Designing a minibinder against Photobacterium LafD

The target is LafD, from Photobacterium: MVSMPKVSPQTLRQLANQLQAATRDENWQAVKQLDLQLRPILLAYRTIPHSSVLEAELAKLKQGHQLAYSALSTARDKVKQHIDSAPEQKERILAYQLAMDME

The starting binder: SKLEEAIEEAKRLLEAIKEDPNLDPYEALRSLDRIYDNYPEVFDLQIVMLFTTAFMDVSNAIKSGKSAEEIAEIIISYLEEILEELEELAKE

Here is the predicted structure of the unmutated complex.
């Protein structure tokens, strides 16, 4: 009976590819689900020696994880800026009208 | 502690959403995001991803014209998930 799931270099590559695709497609639900899967894997591999092939796939996965977080953070910042500036939107319209009068 | 404060604010927001039939979805979204912004040092990456994903899903639901009830259900689901993770973190 297997007490721990087996994770191969091929499985890590598959996860990294899925994460990259989810990030490109802005499928944040998929990013969340992949993050939940990745956390125990990354923690497990912090403390064990691994082959150069496995190390390369872990590096790709870590890079993809960082890029997904950065893309999600950027997307949130854009939406947040719009929401936070809603009261200022009326003031910007007025300032634009005043600037047009001043020519 | 800051973690306990974040848990209390999330619980307060969760109860407010459940009890307010006139909840403005944008105000709910701002309140959720304020919790995230006010306590950045206490969250691990998983919790950060939950807050950020919640923000994006709710904002997309609002833009797509989903009902206030449907939006409230989405926010409630995320807050319950966030609280579960925050309370698990507090045990450590």
């Amino acid at each position: 009976m297997v007490s721990m799931p087996k994770v191969s270099p091929q499985t890590l590559r598959q996860l990294a590819n899925q994460l990259q695709a989810a990030t490109r497609d802005e499928n944040w639900q998929a990013v969340k689900q992949l993050d939940l899967q990745l956390r125990p894997i990354l923690l497990a591999y912090r403390t064990i020696p691994h082959s150069s092939v496995l190390e390369a796939e872990l590096a790709k996965l870590k890079q993809g994880h960082q890029l997904a977080y950065s893309a999600l953070s950027t997307a949130r910042d854009k939406v947040k800026q719009h929401i936070d500036s809603a009261p200022e939107q009326k003031e910007r319209i007025l300032a634009y009208q005043l600037a047009m009068d001043m020519e | 502690s800051k973690l306990e404060e974040a848990i209390e604010e999330a619980k307060r927001l969760l109860e407010a959403i459940k009890e307010d039939p006139n909840l403005d979805p944008y105000e709910a979204l701002r309140s959720l995001d304020r919790i995230y912004d006010n306590y950045p040092e206490v969250f691990d990456l998983q919790i950060v991803m939950l807050f950020t994903t919640a923000f994006m899903d709710v904002s997309n639901a609002i833009k797509s014209g989903k009902s206030a009830e449907e939006i409230a259900e989405i926010i409630i689901s995320y807050l319950e998930e966030i609280l579960e993770e925050l309370e698990e973190l507090a045990k450590e």

Every structure and binding effect described here is a computed prediction, with no measurement behind it.

1. Problem: What happens when the binder changes leucine 45 to glycine and phenylalanine 55 to tyrosine? Solution: The pair is expected to enhance affinity and becomes the running best. Loop position 45 gives up its packing against LafD's His65 and Tyr69. In helix 3, Tyr55 keeps the old ring's contacts with target Arg76, Val79 and Lys80 but loses Ile83. Its hydroxyl may suit those charged neighbours, though neither mutation can be credited alone.

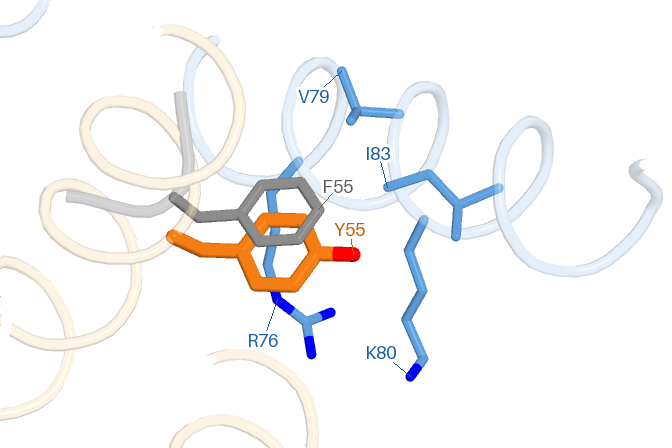
Phenylalanine 55 to tyrosine, with the old side chain gray, the new one orange, and target Arg76, Val79, Lys80 and Ile83 blue. Each close-up shows one of several predicted models, with close polar atoms joined by dashes; the discussion ignores those that don't recur across predictions.

2. Problem: How does the binder fare with valine 48 to leucine and leucine 50 to threonine? Solution: It comes out behind in the prediction, so the running best stands. Both sites lie in helix 3. Leu48 still meets target Tyr69, while Thr50 loses a faint contact with target Lys32. These small differences leave the result unexplained.

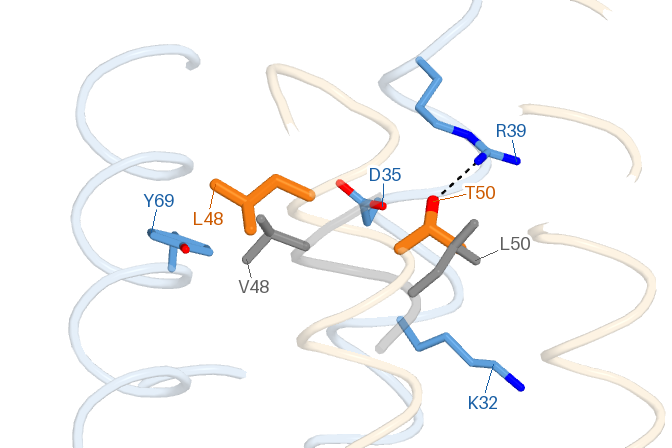
Valine 48 to leucine and leucine 50 to threonine, beside target Lys32, Asp35, Arg39 and Tyr69.

3. Problem: What about tyrosine 26 to histidine, in the binder's helix 2? Solution: By the model, this variant is less likely to bind, and it is dropped. Tyrosine grazes LafD's Ile83, whereas histidine grazes Gln89 and Arg92. The larger ring may be a better partner for nonpolar Ile83.

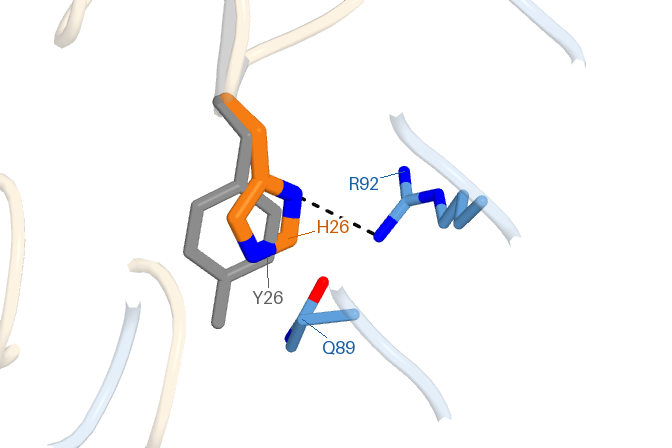
Tyrosine 26 to histidine near target Gln89 and Arg92, with the old binder overlaid on the new pose.

4. Problem: What does threonine 52 to methionine do in the binder's helix 3? Solution: It comes out ahead in the prediction and is carried forward. Threonine rests against target Leu72 and Arg76; methionine reaches Tyr69, Leu72 and Ser73, and binder Met49 regains contact with Leu72. A long, flexible, nonpolar side chain probably covers this stretch of target helix more fully.

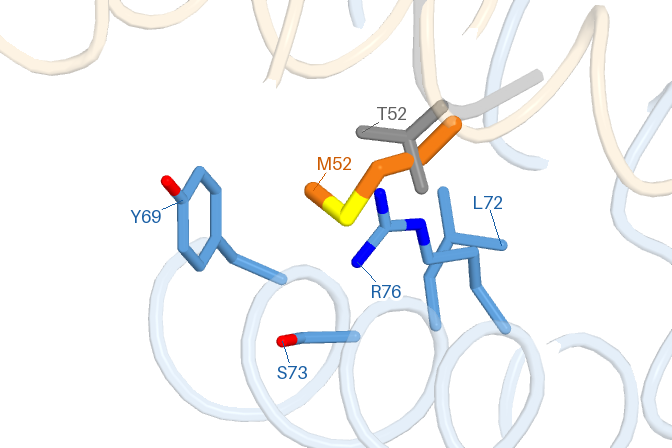
Threonine 52 to methionine, with target Tyr69, Leu72, Ser73 and Arg76.

5. Problem: What follows from glutamine 46 to valine and phenylalanine 51 to tyrosine, in the same helix? Solution: Together they are expected to reduce affinity, and neither is kept. Val46 cannot make glutamine's hydrogen bond to target Arg39. Tyr51 gains one to target Arg76, but binder Asp37 loses its salt bridges to Arg76 and Lys80. The new bond may not repay those losses.

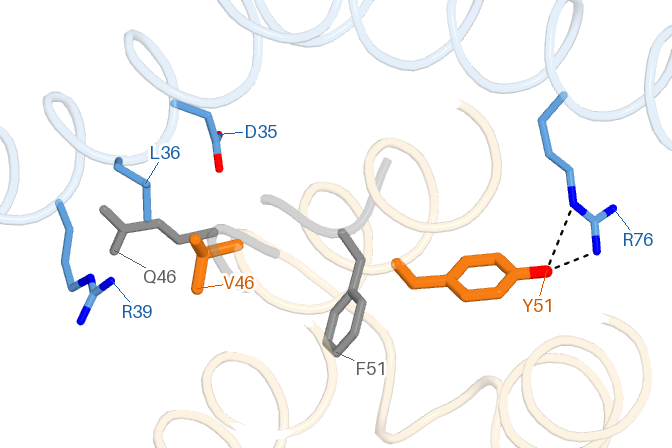
Glutamine 46 to valine and phenylalanine 51 to tyrosine, with target Asp35, Leu36, Arg39 and Arg76.

6. Problem: How does methionine 56 to glutamine affect the binder? Solution: The variant falls far behind in the prediction and is discarded. Met56, in helix 3, nestles among LafD's Trp28, Ala75, Arg76 and Val79. With glutamine, the model cannot place the binder reliably. The two side chains are similar in length, which suggests that this patch needs nonpolar chemistry.

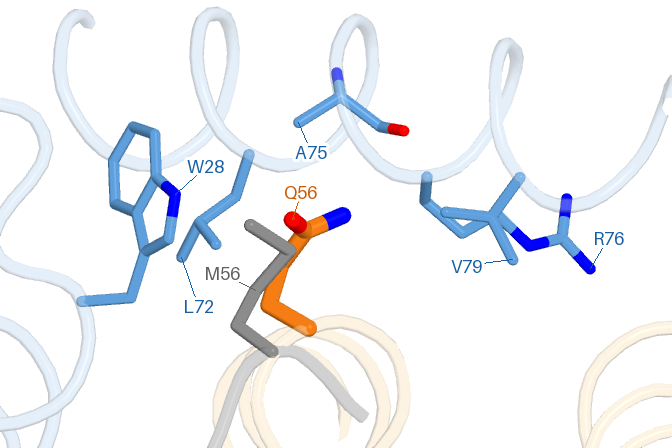
Methionine 56 to glutamine, among target Trp28, Leu72, Ala75, Arg76 and Val79.

7. Problem: What if the binder takes leucine 29 to phenylalanine and glycine 45 to isoleucine? Solution: The model finds it far less likely to bind, and the running best stays. Phe29, in helix 2, presses on target Ile83, and Ile45 on Asp35, His65 and Tyr69. However, the binder shifts, and its Met49 leaves target Asp35 and Tyr69. Added bulk at either site may disturb the overall fit.

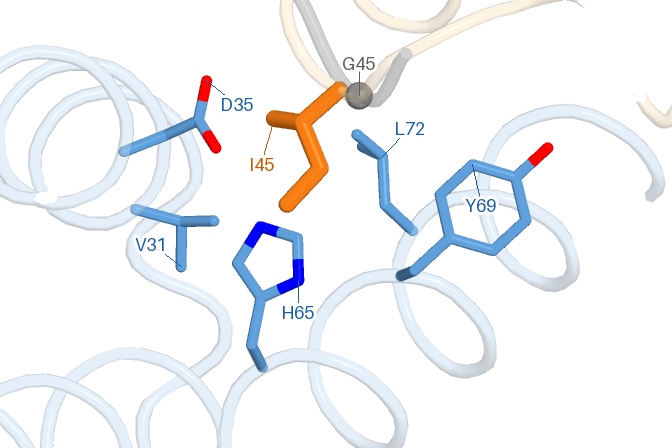
Glycine 45 to isoleucine near target Asp35, His65 and Tyr69, with the old binder overlaid on the new pose.

8. Problem: What does glutamine 46 to valine do by itself? Solution: This binder mutation is expected to reduce affinity and is set aside. Valine still touches target Arg39 but gives up the hydrogen bond to it, along with packing on Leu36. Glutamine's reach and polar tip both seem useful here.

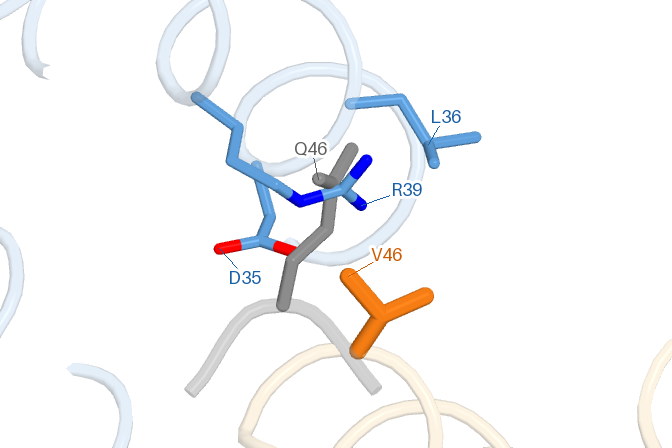
Glutamine 46 to valine, beside target Asp35, Leu36 and Arg39.

9. Problem: How do tyrosine 26 to histidine and aspartate 37 to asparagine combine in the binder's helix 2? Solution: The pair comes out behind in the prediction and is not kept. His26 only brushes target Ile83, and neutral Asn37 replaces salt bridges to target Arg76 and Lys80 with a hydrogen bond to Arg76. The lost charge may matter, but histidine is already unfavorable alone.

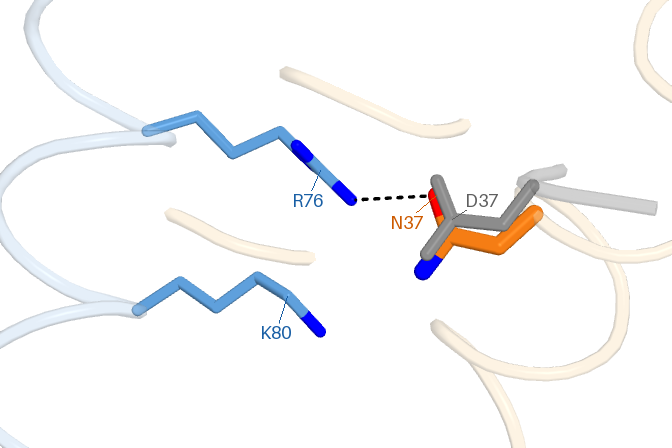
Aspartate 37 to asparagine, with target Arg76 and Lys80.

10. Problem: What comes of tyrosine 36 to glutamine in the binder's helix 2 and tyrosine 78 to tryptophan in helix 4? Solution: Binding is less likely, by the model, so both tyrosines stay. Gln36 hydrogen-bonds to target Arg76 in place of ring packing. Trp78 still lies against target Lys32 but lacks tyrosine's hydrogen bond to Gln29. The binder also shifts, making the cause hard to assign.

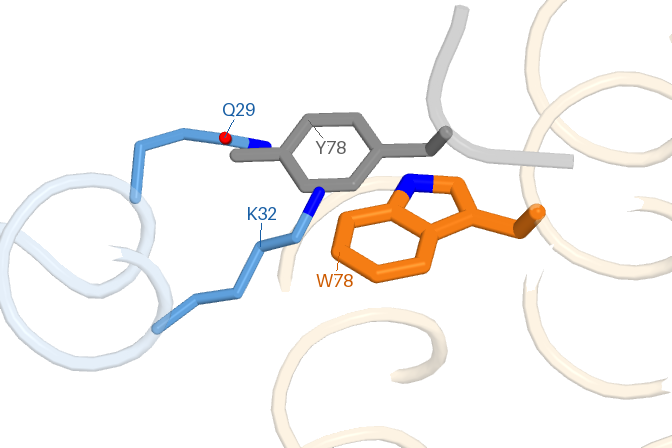
Tyrosine 78 to tryptophan, beside target Gln29 and Lys32.

11. Problem: What about valine 48 to aspartate with methionine 52 to valine? Solution: These binder mutations are expected to reduce affinity and are dropped. Asp48 sets a charge against the ring of target Tyr69. The shorter Val52 touches target Leu72 and Arg76, as threonine does, and misses Tyr69 and Ser73. Either change could weaken the nonpolar packing.

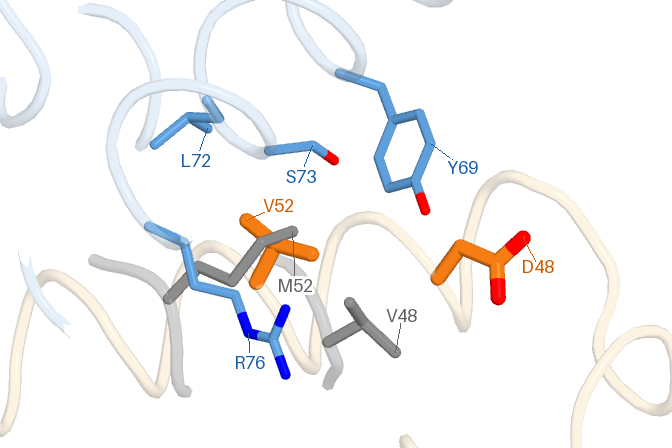
Valine 48 to aspartate and methionine 52 to valine, with target Tyr69, Leu72, Ser73 and Arg76.

12. Problem: How does the binder respond to methionine 52 to valine with asparagine 60 to arginine? Solution: The prediction puts it far behind the running best, which is retained. Val52 again misses target Tyr69 and Ser73, while Arg60, further along helix 3, only skims target Glu26. Lost reach may contribute, but the contacts do not explain the size of the drop.

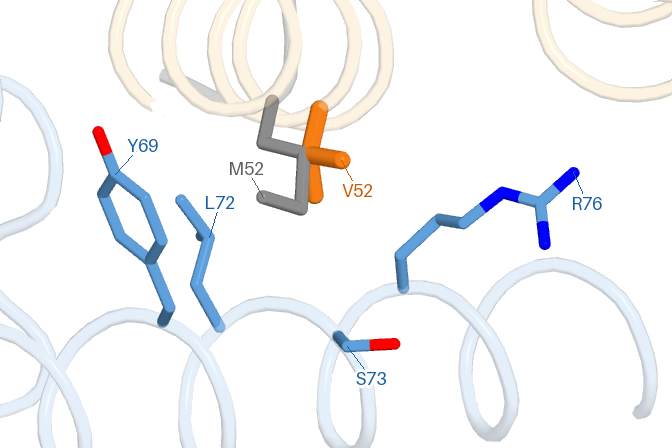
Methionine 52 to valine, with target Tyr69, Leu72, Ser73 and Arg76.

13. Problem: What happens with leucine 50 to threonine and leucine 86 to methionine? Solution: This variant is more likely to bind, by the model, and becomes the running best. Binder Thr50 lies against target Lys32, as leucine does, and position 86 in helix 4 has no lasting target contact either way. Target Arg39 gains a hydrogen bond to the binder's Gly45 backbone while losing polar links to Asp44, Gln46 and Glu85. The gain has no clear source, especially since Thr50 also appears in variant 2.

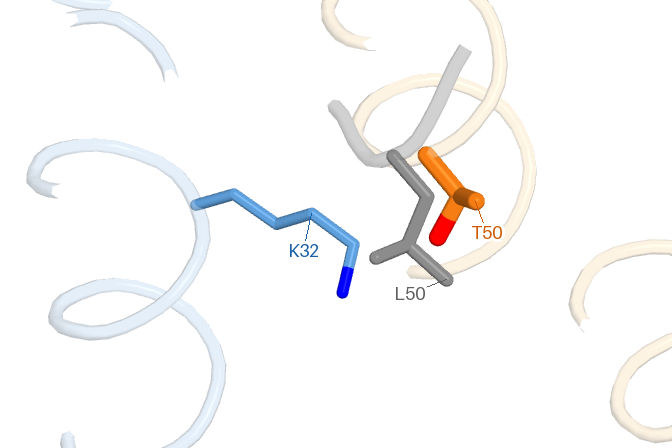
Leucine 50 to threonine, beside target Lys32.

14. Problem: What do aspartate 33 to leucine and glutamate 85 to aspartate do to the binder? Solution: They are expected to reduce affinity sharply and are discarded. In helix 2, Leu33 touches target Arg76 and Lys80 but cannot form aspartate's salt bridges with them. Position 85, in helix 4, has no stable target contact before or after, so the lost charge at 33 is the likelier cause, though it is not tested alone.

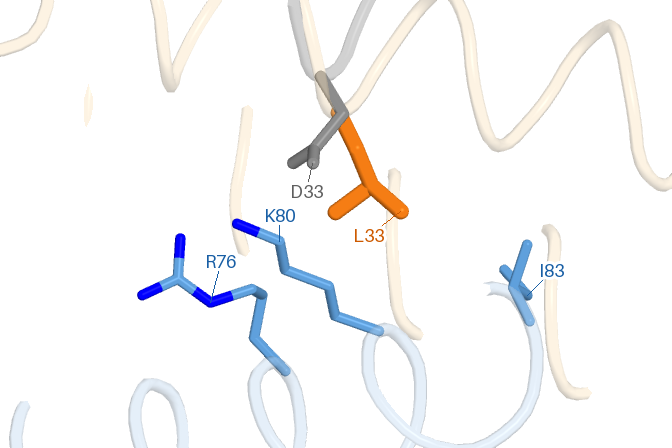
Aspartate 33 to leucine, with target Arg76, Lys80 and Ile83.

15. Problem: Where do aspartate 24 to glutamate and valine 48 to leucine leave the binder? Solution: It comes out about level in the prediction, and the running best is unchanged. Loop position 24 loses its salt bridge to target Lys90, while Leu48 keeps contact with target Tyr69. That bridge may be dispensable, or other rearrangements may offset its loss.

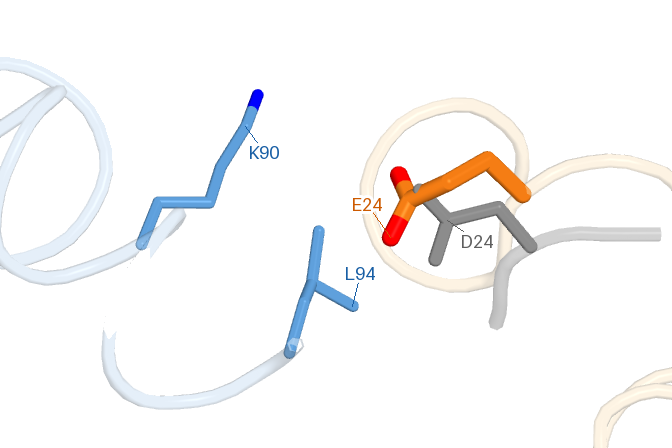
Aspartate 24 to glutamate, near target Lys90 and Leu94.

16. Problem: What results from methionine 52 to alanine and isoleucine 62 to valine, both in the binder's helix 3? Solution: Binding is far less likely, by the model, and neither mutation is kept. Ala52 retains target Leu72 but loses Tyr69, Ser73 and Arg76. Position 62 has no regular target partner, so the lost packing at 52 is the more plausible explanation.

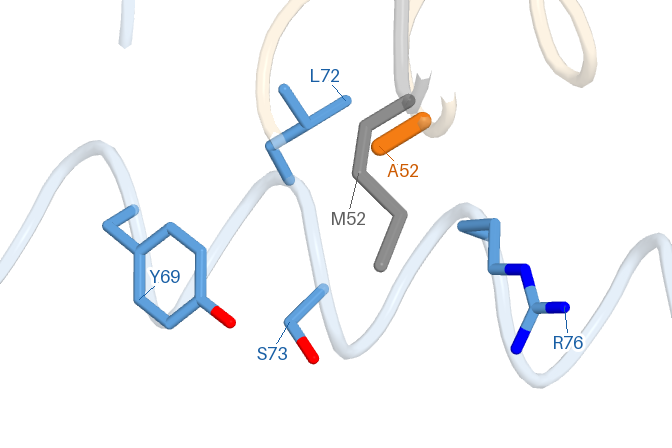
Methionine 52 to alanine, with target Tyr69, Leu72, Ser73 and Arg76.

The overall best is variant 13, which comes out far ahead of the start in the prediction and has a confidently modelled interface. It carries leucine 45 to glycine, leucine 50 to threonine, threonine 52 to methionine, phenylalanine 55 to tyrosine and leucine 86 to methionine.

Its sequence: SKLEEAIEEAKRLLEAIKEDPNLDPYEALRSLDRIYDNYPEVFDGQIVMTFMTAYMDVSNAIKSGKSAEEIAEIIISYLEEILEEMEELAKE

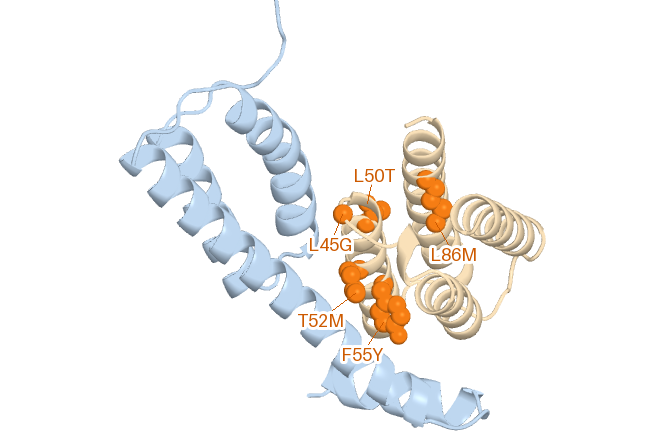
The final complex, with the target pale blue, the binder pale orange, and side chains that differ from the start as orange spheres.

Against LafD, the predictions favor long nonpolar side chains on the binder's helix 3: Met52 across target Tyr69, Leu72 and Ser73, and Met56 in the patch around Trp28 and Val79. Single mutations support both, as well as binder Gln46 beside target Arg39 and binder Tyr26 near target Ile83.

Paired mutations give less direct support for acidic binder residues at 33 and 37, facing target Arg76 and Lys80, along with glycine at 45 and tyrosines at 36 and 78. The predictions argue against shortening binder residue 52, making 56 polar, removing those negative charges, or adding bulk that moves the binder, even when it brings new contacts.